Researcher: The target is a putative thioesterase domain-containing protein from Gammaproteobacteria: MRQDMPALQGIGVDCLHLSQDHVRLAAPLARNQNDKQTAFAGSLTALGMLCGWALTQRTAAGVDAAAQCAIFDVQTRFRQPVRGDLMAEVRCEHPAIARLRADLQSGRKARWTLDIQVGSNDCPDAVQLRAAYAAWLPDRS

The starting design is a 93-residue minibinder: GITVRNYTVTLRLSDGEEVTISLTQTIDEDANEIVIDLTEEGSDFPVRLTLIFEDPDIDDFTIEDIKILVAAAYPLRTGDGNYEVEVTVEENN

The predicted pose of the binder on its target:
């Protein structure tokens, strides 16, 4: 995310916070709204998926810069329409981060599931996203 | 009832390579749920997206949402940041 991801440029992603245990992303409603002036379900889901991916990638890269990660399962629950600029936020507890690192350091494929909140400033819980990510080290031998 | 739709999705990547992905959309109107399964021939790592609609109407989910989700899900599955994605979606049925 610190690097360009051109596939997501149409959404207009802006990174507001990126740390060891916390990611916050934003995107403008104007580029992501339907004809009812609410945010596209696809854009909301994509922003959330990227949010969790950023935390996963940062965590894995902290173990080894060559680490790779991927999303493989996402559940998105749309609880109410989003009528403002899009925001996604994920936090992770330090023991879970430590476990992901330990799995990677052992040379095994690591997995975790993140709970990601997506919405707007006025309704930050409008969309609940639960996404599963895997991380692994490429072959070193 | 349950409706199943199958799509062929073509992604044009930033290096000019084209990737074809099979997309199955399963719509369960009684549960207000859409499941999207993305599979790529030769890959063991399909992606599943489950969308559950409590308030936004399930009917507001359109082909544009599918394009956005595929464009996001594919790069995040591979972890490679080298994507410029033009998404073409064609229903097979």
């Amino acid at each position: 995310m610190r690097q360009d991801m051109p596939a997501l440029q149409g959404i207009g992603v802006d990174c507001l916070h990126l740390s060891q245990d916390h990611v916050r992303l934003a995107a403008p409603l104007a580029r992501n709204q339907n004809d009812k002036q609410t945010a596209f379900a696809g854009s909301l889901t994509a922003l959330g998926m990227l949010c969790g991916w950023a935390l996963t990638q940062r965590t894995a890269a902290g173990v080894d810069a060559a680490a790779q990660c991927a999303i493989f399962d996402v559940q998105t629950r749309f609880r109410q329409p989003v009528r403002g600029d899009l925001m996604a936020e994920v936090r992770c507890e330090h023991p879970a981060i430590a476990r992901l690192r330990a799995d990677l350091q052992s040379g095994r494929k690591a997995r975790w599931t993140l709970d990601i909140q997506v919405g707007s400033n006025d309704c930050p819980d409008a969309v609940q996203l639960r996404a599963a990510y895997a991380a692994w080290l490429p072959d070193r031998s | 009832g349950i409706t199943v739709r199958n799509y062929t999705v073509t992604l044009r990547l930033s290096d000019g390579e084209e990737v074809t992905i099979s997309l199955t959309q399963t719509i369960d109107e009684d549960a207000n749920e859409i499941v999207i399964d993305l599979t790529e021939e030769g890959s063991d790592f399909p992606v599943r997206l489950t969308l559950i609609f409590e308030d936004p109407d399930i009917d507001d989910f359109t082909i544009e949402d599918i394009k956005i989700l595929v464009a996001a899900a594919y790069p995040l599955r591979t972890g490679d940041g080298n994507y410029e994605v033009e998404v073409t979606v064609e229903e097979n049925n």

Where do they meet?

Modeller: The complexes are computed models, and every binding outcome is a prediction, not a measurement. Binder strand 4 pairs with the target strand from F72 to F78 through backbone hydrogen bonds, and the following loop reaches target R79 to P81. Binder helix 1 lies across the target surface from F40 to W53.

Researcher: How does D65→Y change affinity for the target?

Modeller: Probably lowers it, by the prediction. In helix 1, binder D65 rests against target G42 and hydrogen-bonds to the backbone of A41 and G42. Tyrosine only packs against A41, and binder D60 also loses its salt bridge to target K36. A compact carboxylate likely suits this backbone better than a bulky ring. The start remains the current lead.

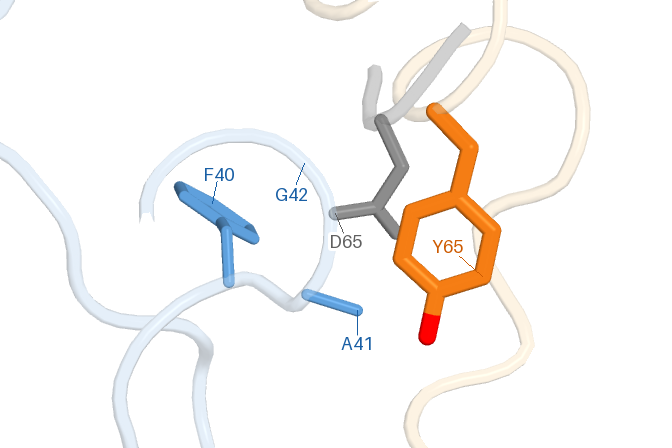
Binder D65→Y beside target F40, A41 and G42, with the old side chain gray, the new one orange and target residues blue. In every panel, a dashed line is a polar contact in that particular model; the discussion ignores those that don't recur across predictions.

Researcher: Is the F53→Y variant a stronger binder?

Modeller: No, it's predicted to be weaker, so F53 stays. Either ring on strand 4 contacts target F78. Binder I58 gains contact with target F78, Q80 and P81, but binder D55 leaves P81 and the D60 salt bridge disappears. The added hydroxyl may be awkward to accommodate in a nonpolar spot.

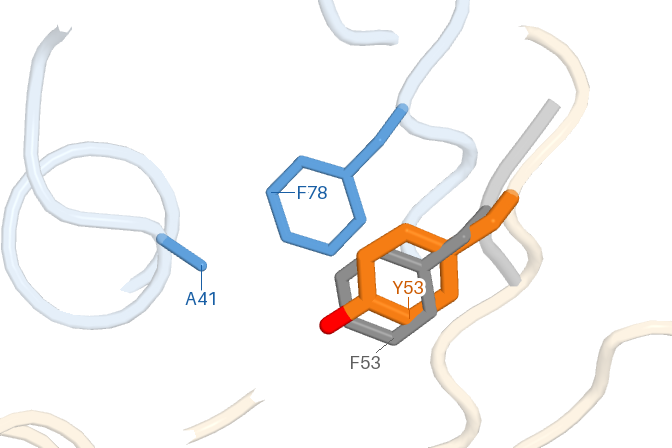
Binder F53→Y with target A41 and F78.

Researcher: Verdict on E54→L with G81→V?

Modeller: Neutral in the prediction, and neither loop mutation is kept. Binder L54 gives up glutamate's salt bridges to target R77 and R79, but still packs against both and keeps the backbone bond to F78. Binder V81 reaches target W53, whereas glycine only grazes the target's N-terminal stretch. New packing may offset the lost charge pairing.

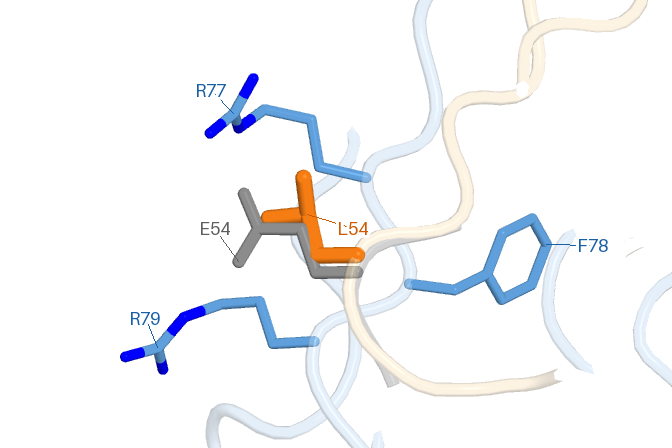
Binder E54→L with target R77, F78 and R79.

Researcher: Is binding better after L51→Y, D65→S and V85→M, or not?

Modeller: Not. It's predicted to be far worse. On strand 4, binder L51 touches target F78, while tyrosine also reaches T45 and T76. Binder S65 loses aspartate's hydrogen bonds to target A41 and G42, and binder M85 on strand 5 settles against target A7. Losing D65 is a plausible cost, given D65→Y, but this step cannot apportion the blame. The current lead stands.

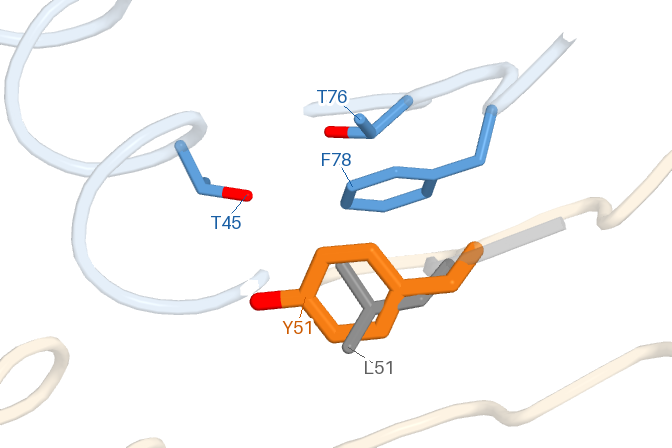
Binder L51→Y with target T45, T76 and F78.

Researcher: How's binding affected by P75→E?

Modeller: Positively, in the model. Binder P75 in helix 1 hardly reaches target M5 and A7, whereas glutamate packs against target P6 and L8. Proline lacks the amide hydrogen that helical bonding uses, so replacing it may steady the helix as well as extend the interface. This variant becomes the current lead.

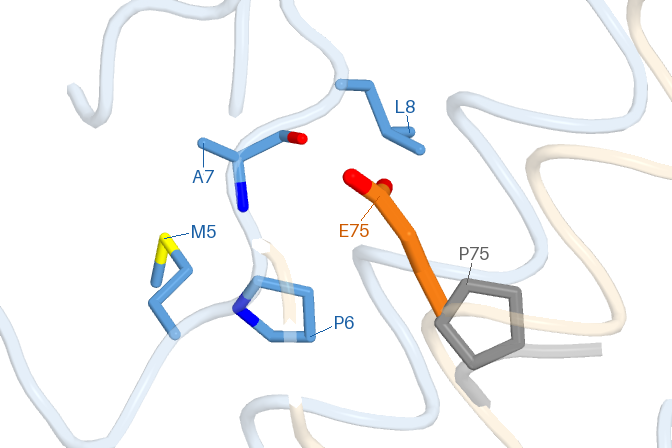
Binder P75→E with target M5, P6, A7 and L8.

Researcher: How do T50→W and D55→Y change affinity?

Modeller: They're expected to leave it about unchanged, and neither is carried forward. Binder W50 does what threonine does, bonding to the backbone of target V74 and T76 and touching Q75. In the loop, binder Y55 trades backbone bonds with target F78 and Q80 for packing along F78 to P81, possibly an even exchange.

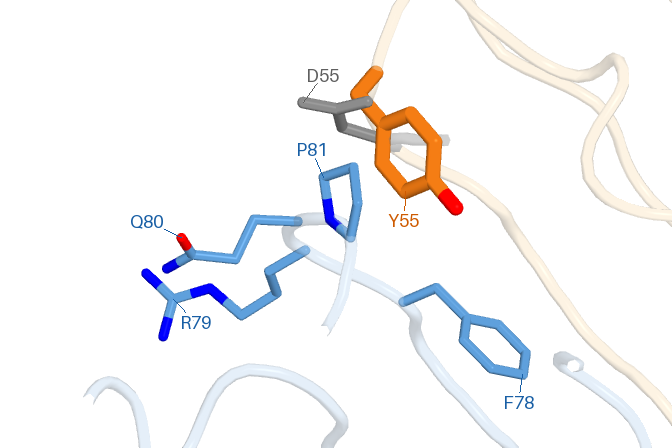
Binder D55→Y with target F78, R79, Q80 and P81.

Researcher: Is the I52→E variant a stronger binder?

Modeller: No, it's predicted to bind about as well, so I52 stays. Glutamate loses contact with target Q75 but still lies against R77, without forming a salt bridge. The backbone bonds to target T76 and F78 survive, which suggests that strand pairing matters more here than isoleucine's shape.

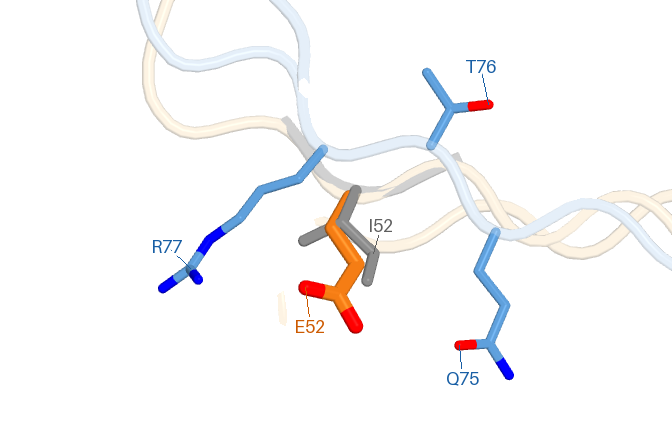
Binder I52→E with target Q75, T76 and R77.

Researcher: Verdict on L51→N with L69→T?

Modeller: Detrimental, as computed, and both are dropped. Binder N51 still meets target F78, but offers that ring a polar amide in place of a hydrocarbon. In helix 1, binder L69 sits on target G42 and T45, which the shorter threonine only skims. Binder D55 also loses its backbone bonds to the target. Poorer hydrophobic packing at either mutated position could be responsible.

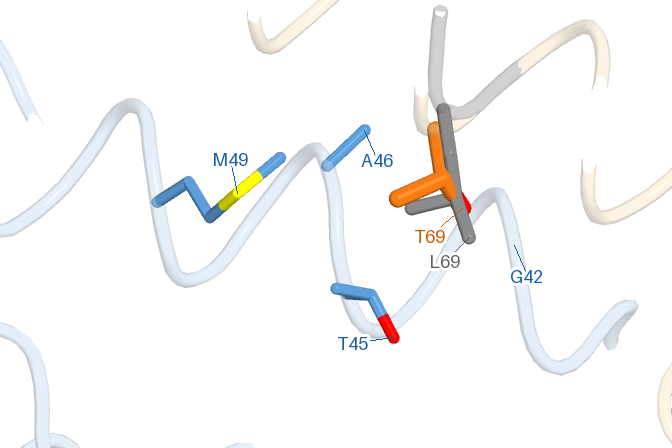
Binder L69→T with target G42, T45, A46 and M49.

Researcher: Is binding better after L76→V, or not?

Modeller: Not better; essentially unchanged in the model, so L76 stays. This helix 1 position keeps its contacts with target M49, L50 and W53, and exchanges target P6 for I71. A smaller hydrophobic residue seems adequate for this patch. Binder D55 loses its backbone bonds here too, so that loss alone is a poor explanation for the previous step.

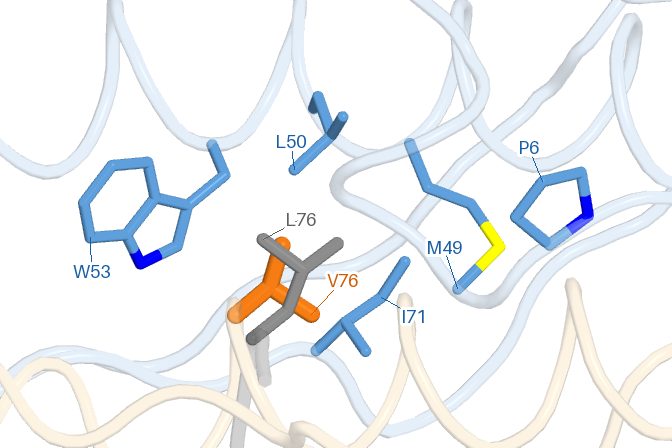
Binder L76→V with target P6, M49, L50, W53 and I71.

Researcher: How's binding affected by R48→F?

Modeller: Negatively, the prediction says, and R48 is retained. Both residues make the same backbone bonds from strand 4 to target F72 and V74. Binder V47 comes off target F72 and binder D55 loses its backbone bonds, while gains elsewhere include a salt bridge from binder E33 to target R77. These mixed changes don't clearly explain the result.

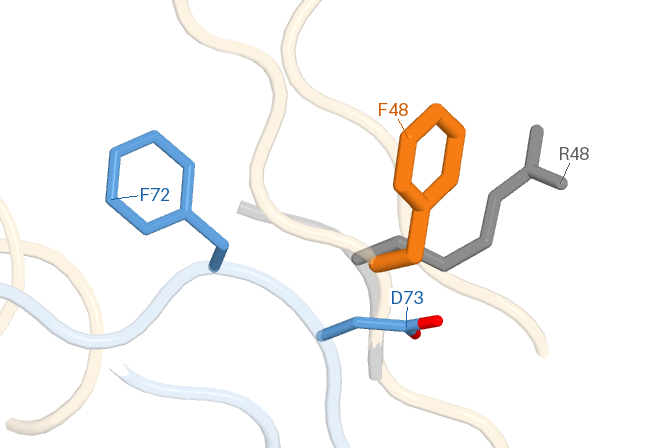
Binder R48→F with target F72 and D73.

Researcher: How do D60→S and N82→H change affinity?

Modeller: They probably raise it, going by the model. Serine removes binder D60's salt bridge to target K36, and neither new loop residue holds a lasting contact with the target. The only gain is binder Y83 against target D4, so the contacts offer little explanation. Both mutations join E75 in the current lead.

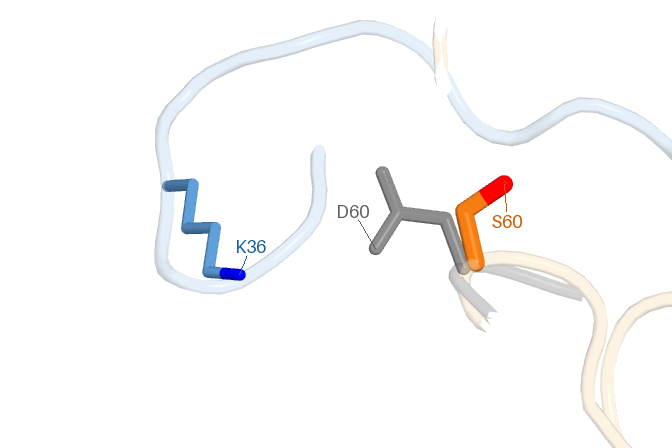
Binder D60→S with target K36.

Researcher: Is the variant with binder P46→R, R77→Y and E84→P stronger?

Modeller: Yes, it's predicted to be stronger. Binder position 46 on strand 4 stays at the fringe of target F72, and position 77 in helix 1 still only brushes target C69 and A70. In the loop, binder P84 closes onto target A7. Helix 1 also gains packing against target F40 and A41, so the benefit may be partly indirect. No single mutation can take the credit, and all three enter the current lead.

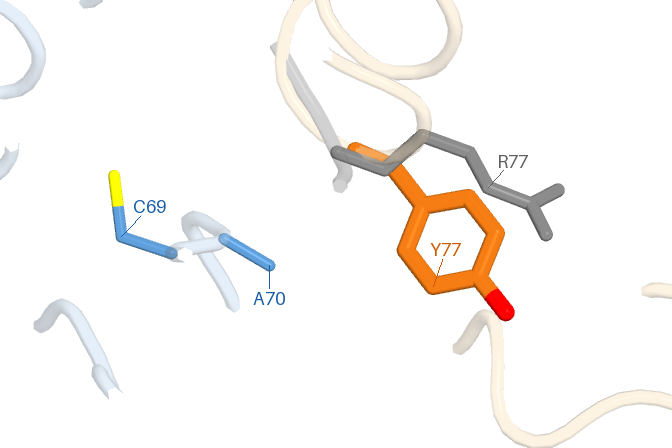
Binder R77→Y with target C69 and A70.

Researcher: Verdict on I52→K, I68→F and E75→I?

Modeller: Detrimental in the prediction, so none is kept. Binder K52 preserves strand pairing but loses packing on target Q75 and R77, perhaps repelled by the arginine. In helix 1, binder F68 leaves target F40 for I11, S43 and A46, while binder E64 and D65 lose their hold on F40 and A41, respectively. Binder I75 touches only target L8, and cannot make the side-chain hydrogen bonds that glutamate now forms with the backbone of A7 and L8.

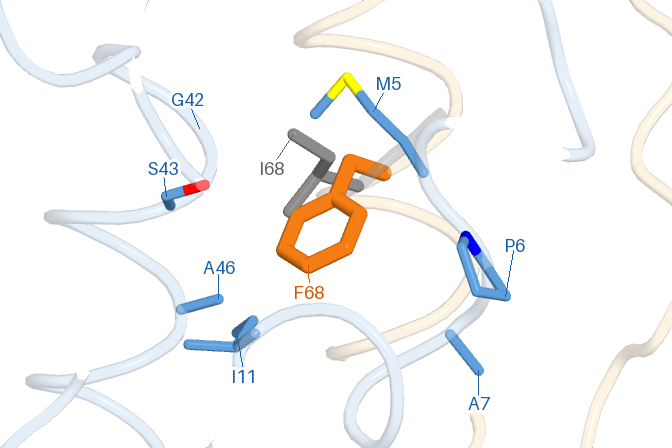
Binder I68→F with target M5, P6, A7, I11, G42, S43 and A46.

Researcher: Is binding better after L51→R with L76→V, or not?

Modeller: Not. Predicted binding is much worse, and the current lead holds. Binder R51 puts a charge against target F78, and the strand pairing frays, with backbone bonds to target F72 and V74 lost. Binder V76 touches target W53 and I71 but loses M5, L8, M49, L50 and the hydrogen bond to W53. Since L76→V alone is neutral on an earlier lead, arginine is the likelier cause, though the mutations may act together.

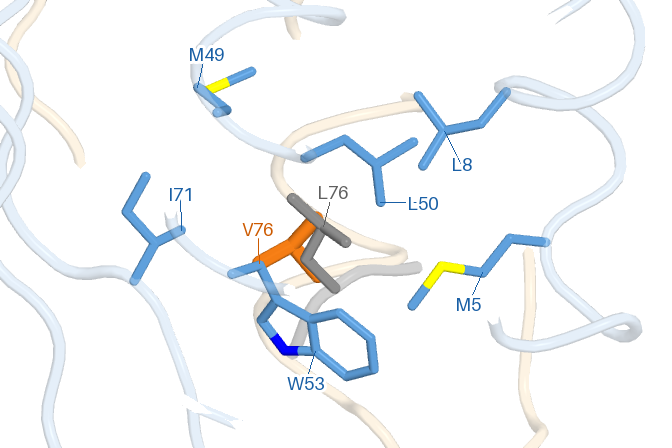
Binder L76→V with target M5, L8, M49, L50, W53 and I71.

Researcher: How's binding affected by D55→S?

Modeller: It isn't, really, in the model, and D55 stays. Serine gives up packing against target Q80 and P81 but retains the backbone bonds to F78 and Q80. Together with the tyrosine variant, this suggests that the loop position is undemanding about its side chain.

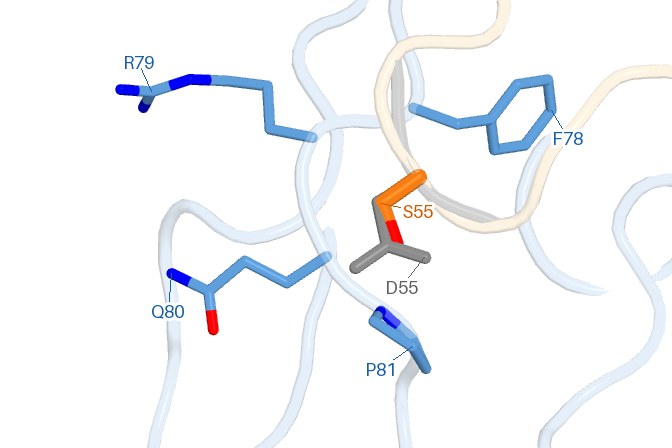
Binder D55→S with target F78, R79, Q80 and P81.

Researcher: How does I68→A change affinity?

Modeller: Predicted affinity stays about the same. Binder I68 lies against target F40 and G42, while alanine scarcely reaches G42. Binder E64 also leaves target F40, and binder L76 leaves target M5. That packing apparently contributes little, though the current lead keeps isoleucine.

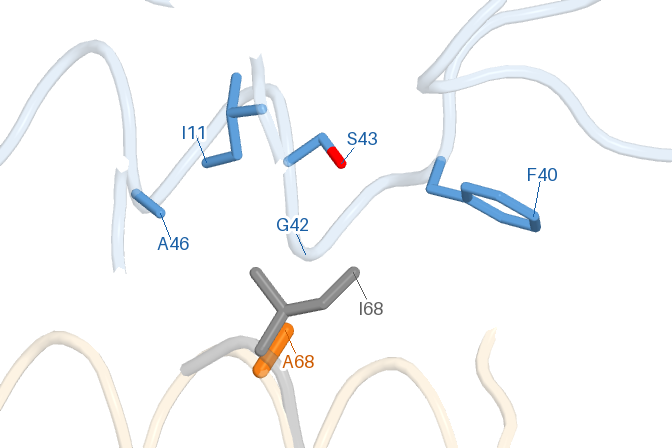
Binder I68→A with target I11, F40, G42, S43 and A46.

Researcher: Is the variant with I68→F alone a stronger binder?

Modeller: No, it's expected to bind about as well, and it isn't adopted. The ring leaves target F40 and spreads over A7, I11, G42, S43 and A46. Binder E64 and D65 lose the same contacts as when this mutation accompanies I52→K and E75→I. That step's decline therefore more likely comes from one or both of those partners, or from the combination.

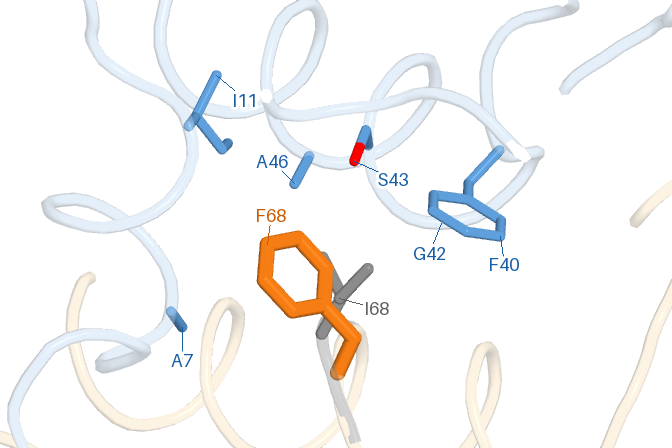
Binder I68→F with target A7, I11, F40, G42, S43 and A46.

Researcher: Which design comes out best overall?

Modeller: The one carrying P46→R, D60→S, P75→E, R77→Y, N82→H and E84→P. It is predicted to bind far better than the start, and its interface is modelled with confidence. Its sequence is: GITVRNYTVTLRLSDGEEVTISLTQTIDEDANEIVIDLTEEGSDFRVRLTLIFEDPDIDSFTIEDIKILVAAAYELYTGDGHYPVEVTVEENN

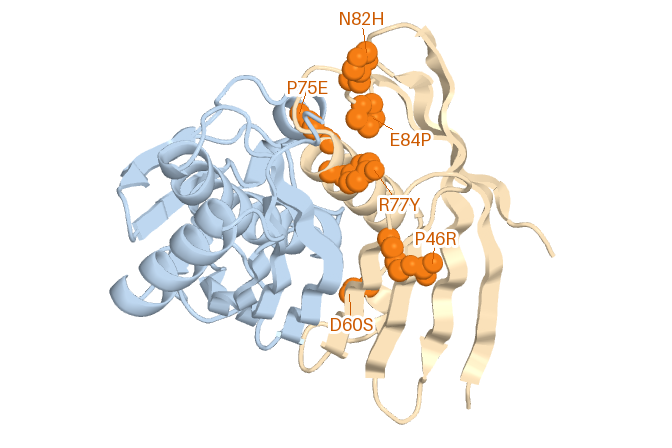
The whole final complex, with the target pale blue, the binder pale orange and side chains that differ from the start as orange spheres.

Researcher: What does this target want from a binder?

Modeller: The predictions favor a strand that pairs with target F72 to F78 through the backbones of binder residues 48, 50, 52 and 54, with nonpolar L51 and F53 against target F78. Tyrosine at binder position 53 and phenylalanine at 48 are each unfavorable. Tyrosine, asparagine and arginine at 51 all appear in poorer variants, though always alongside other mutations.

On the helix, they favor a short carboxylate at binder position 65 for the backbone of target A41 and G42, and glutamate over proline at 75 for target M5 to L8. Binder position 76 suits a hydrophobic residue facing target M49, L50 and W53, and leucine at 69 is probably worth keeping against target G42 and T45.

Binder positions 55 and 68 tolerate both small and large side chains, and the salt bridges from E54 and D60 appear dispensable in the combinations seen. Binder S60 with H82, and R46 with Y77 and P84, are supported only as groups. Above all, the predictions favor preserving the strand pairing and the helix's hydrogen bonds, and avoiding added polarity against target F78.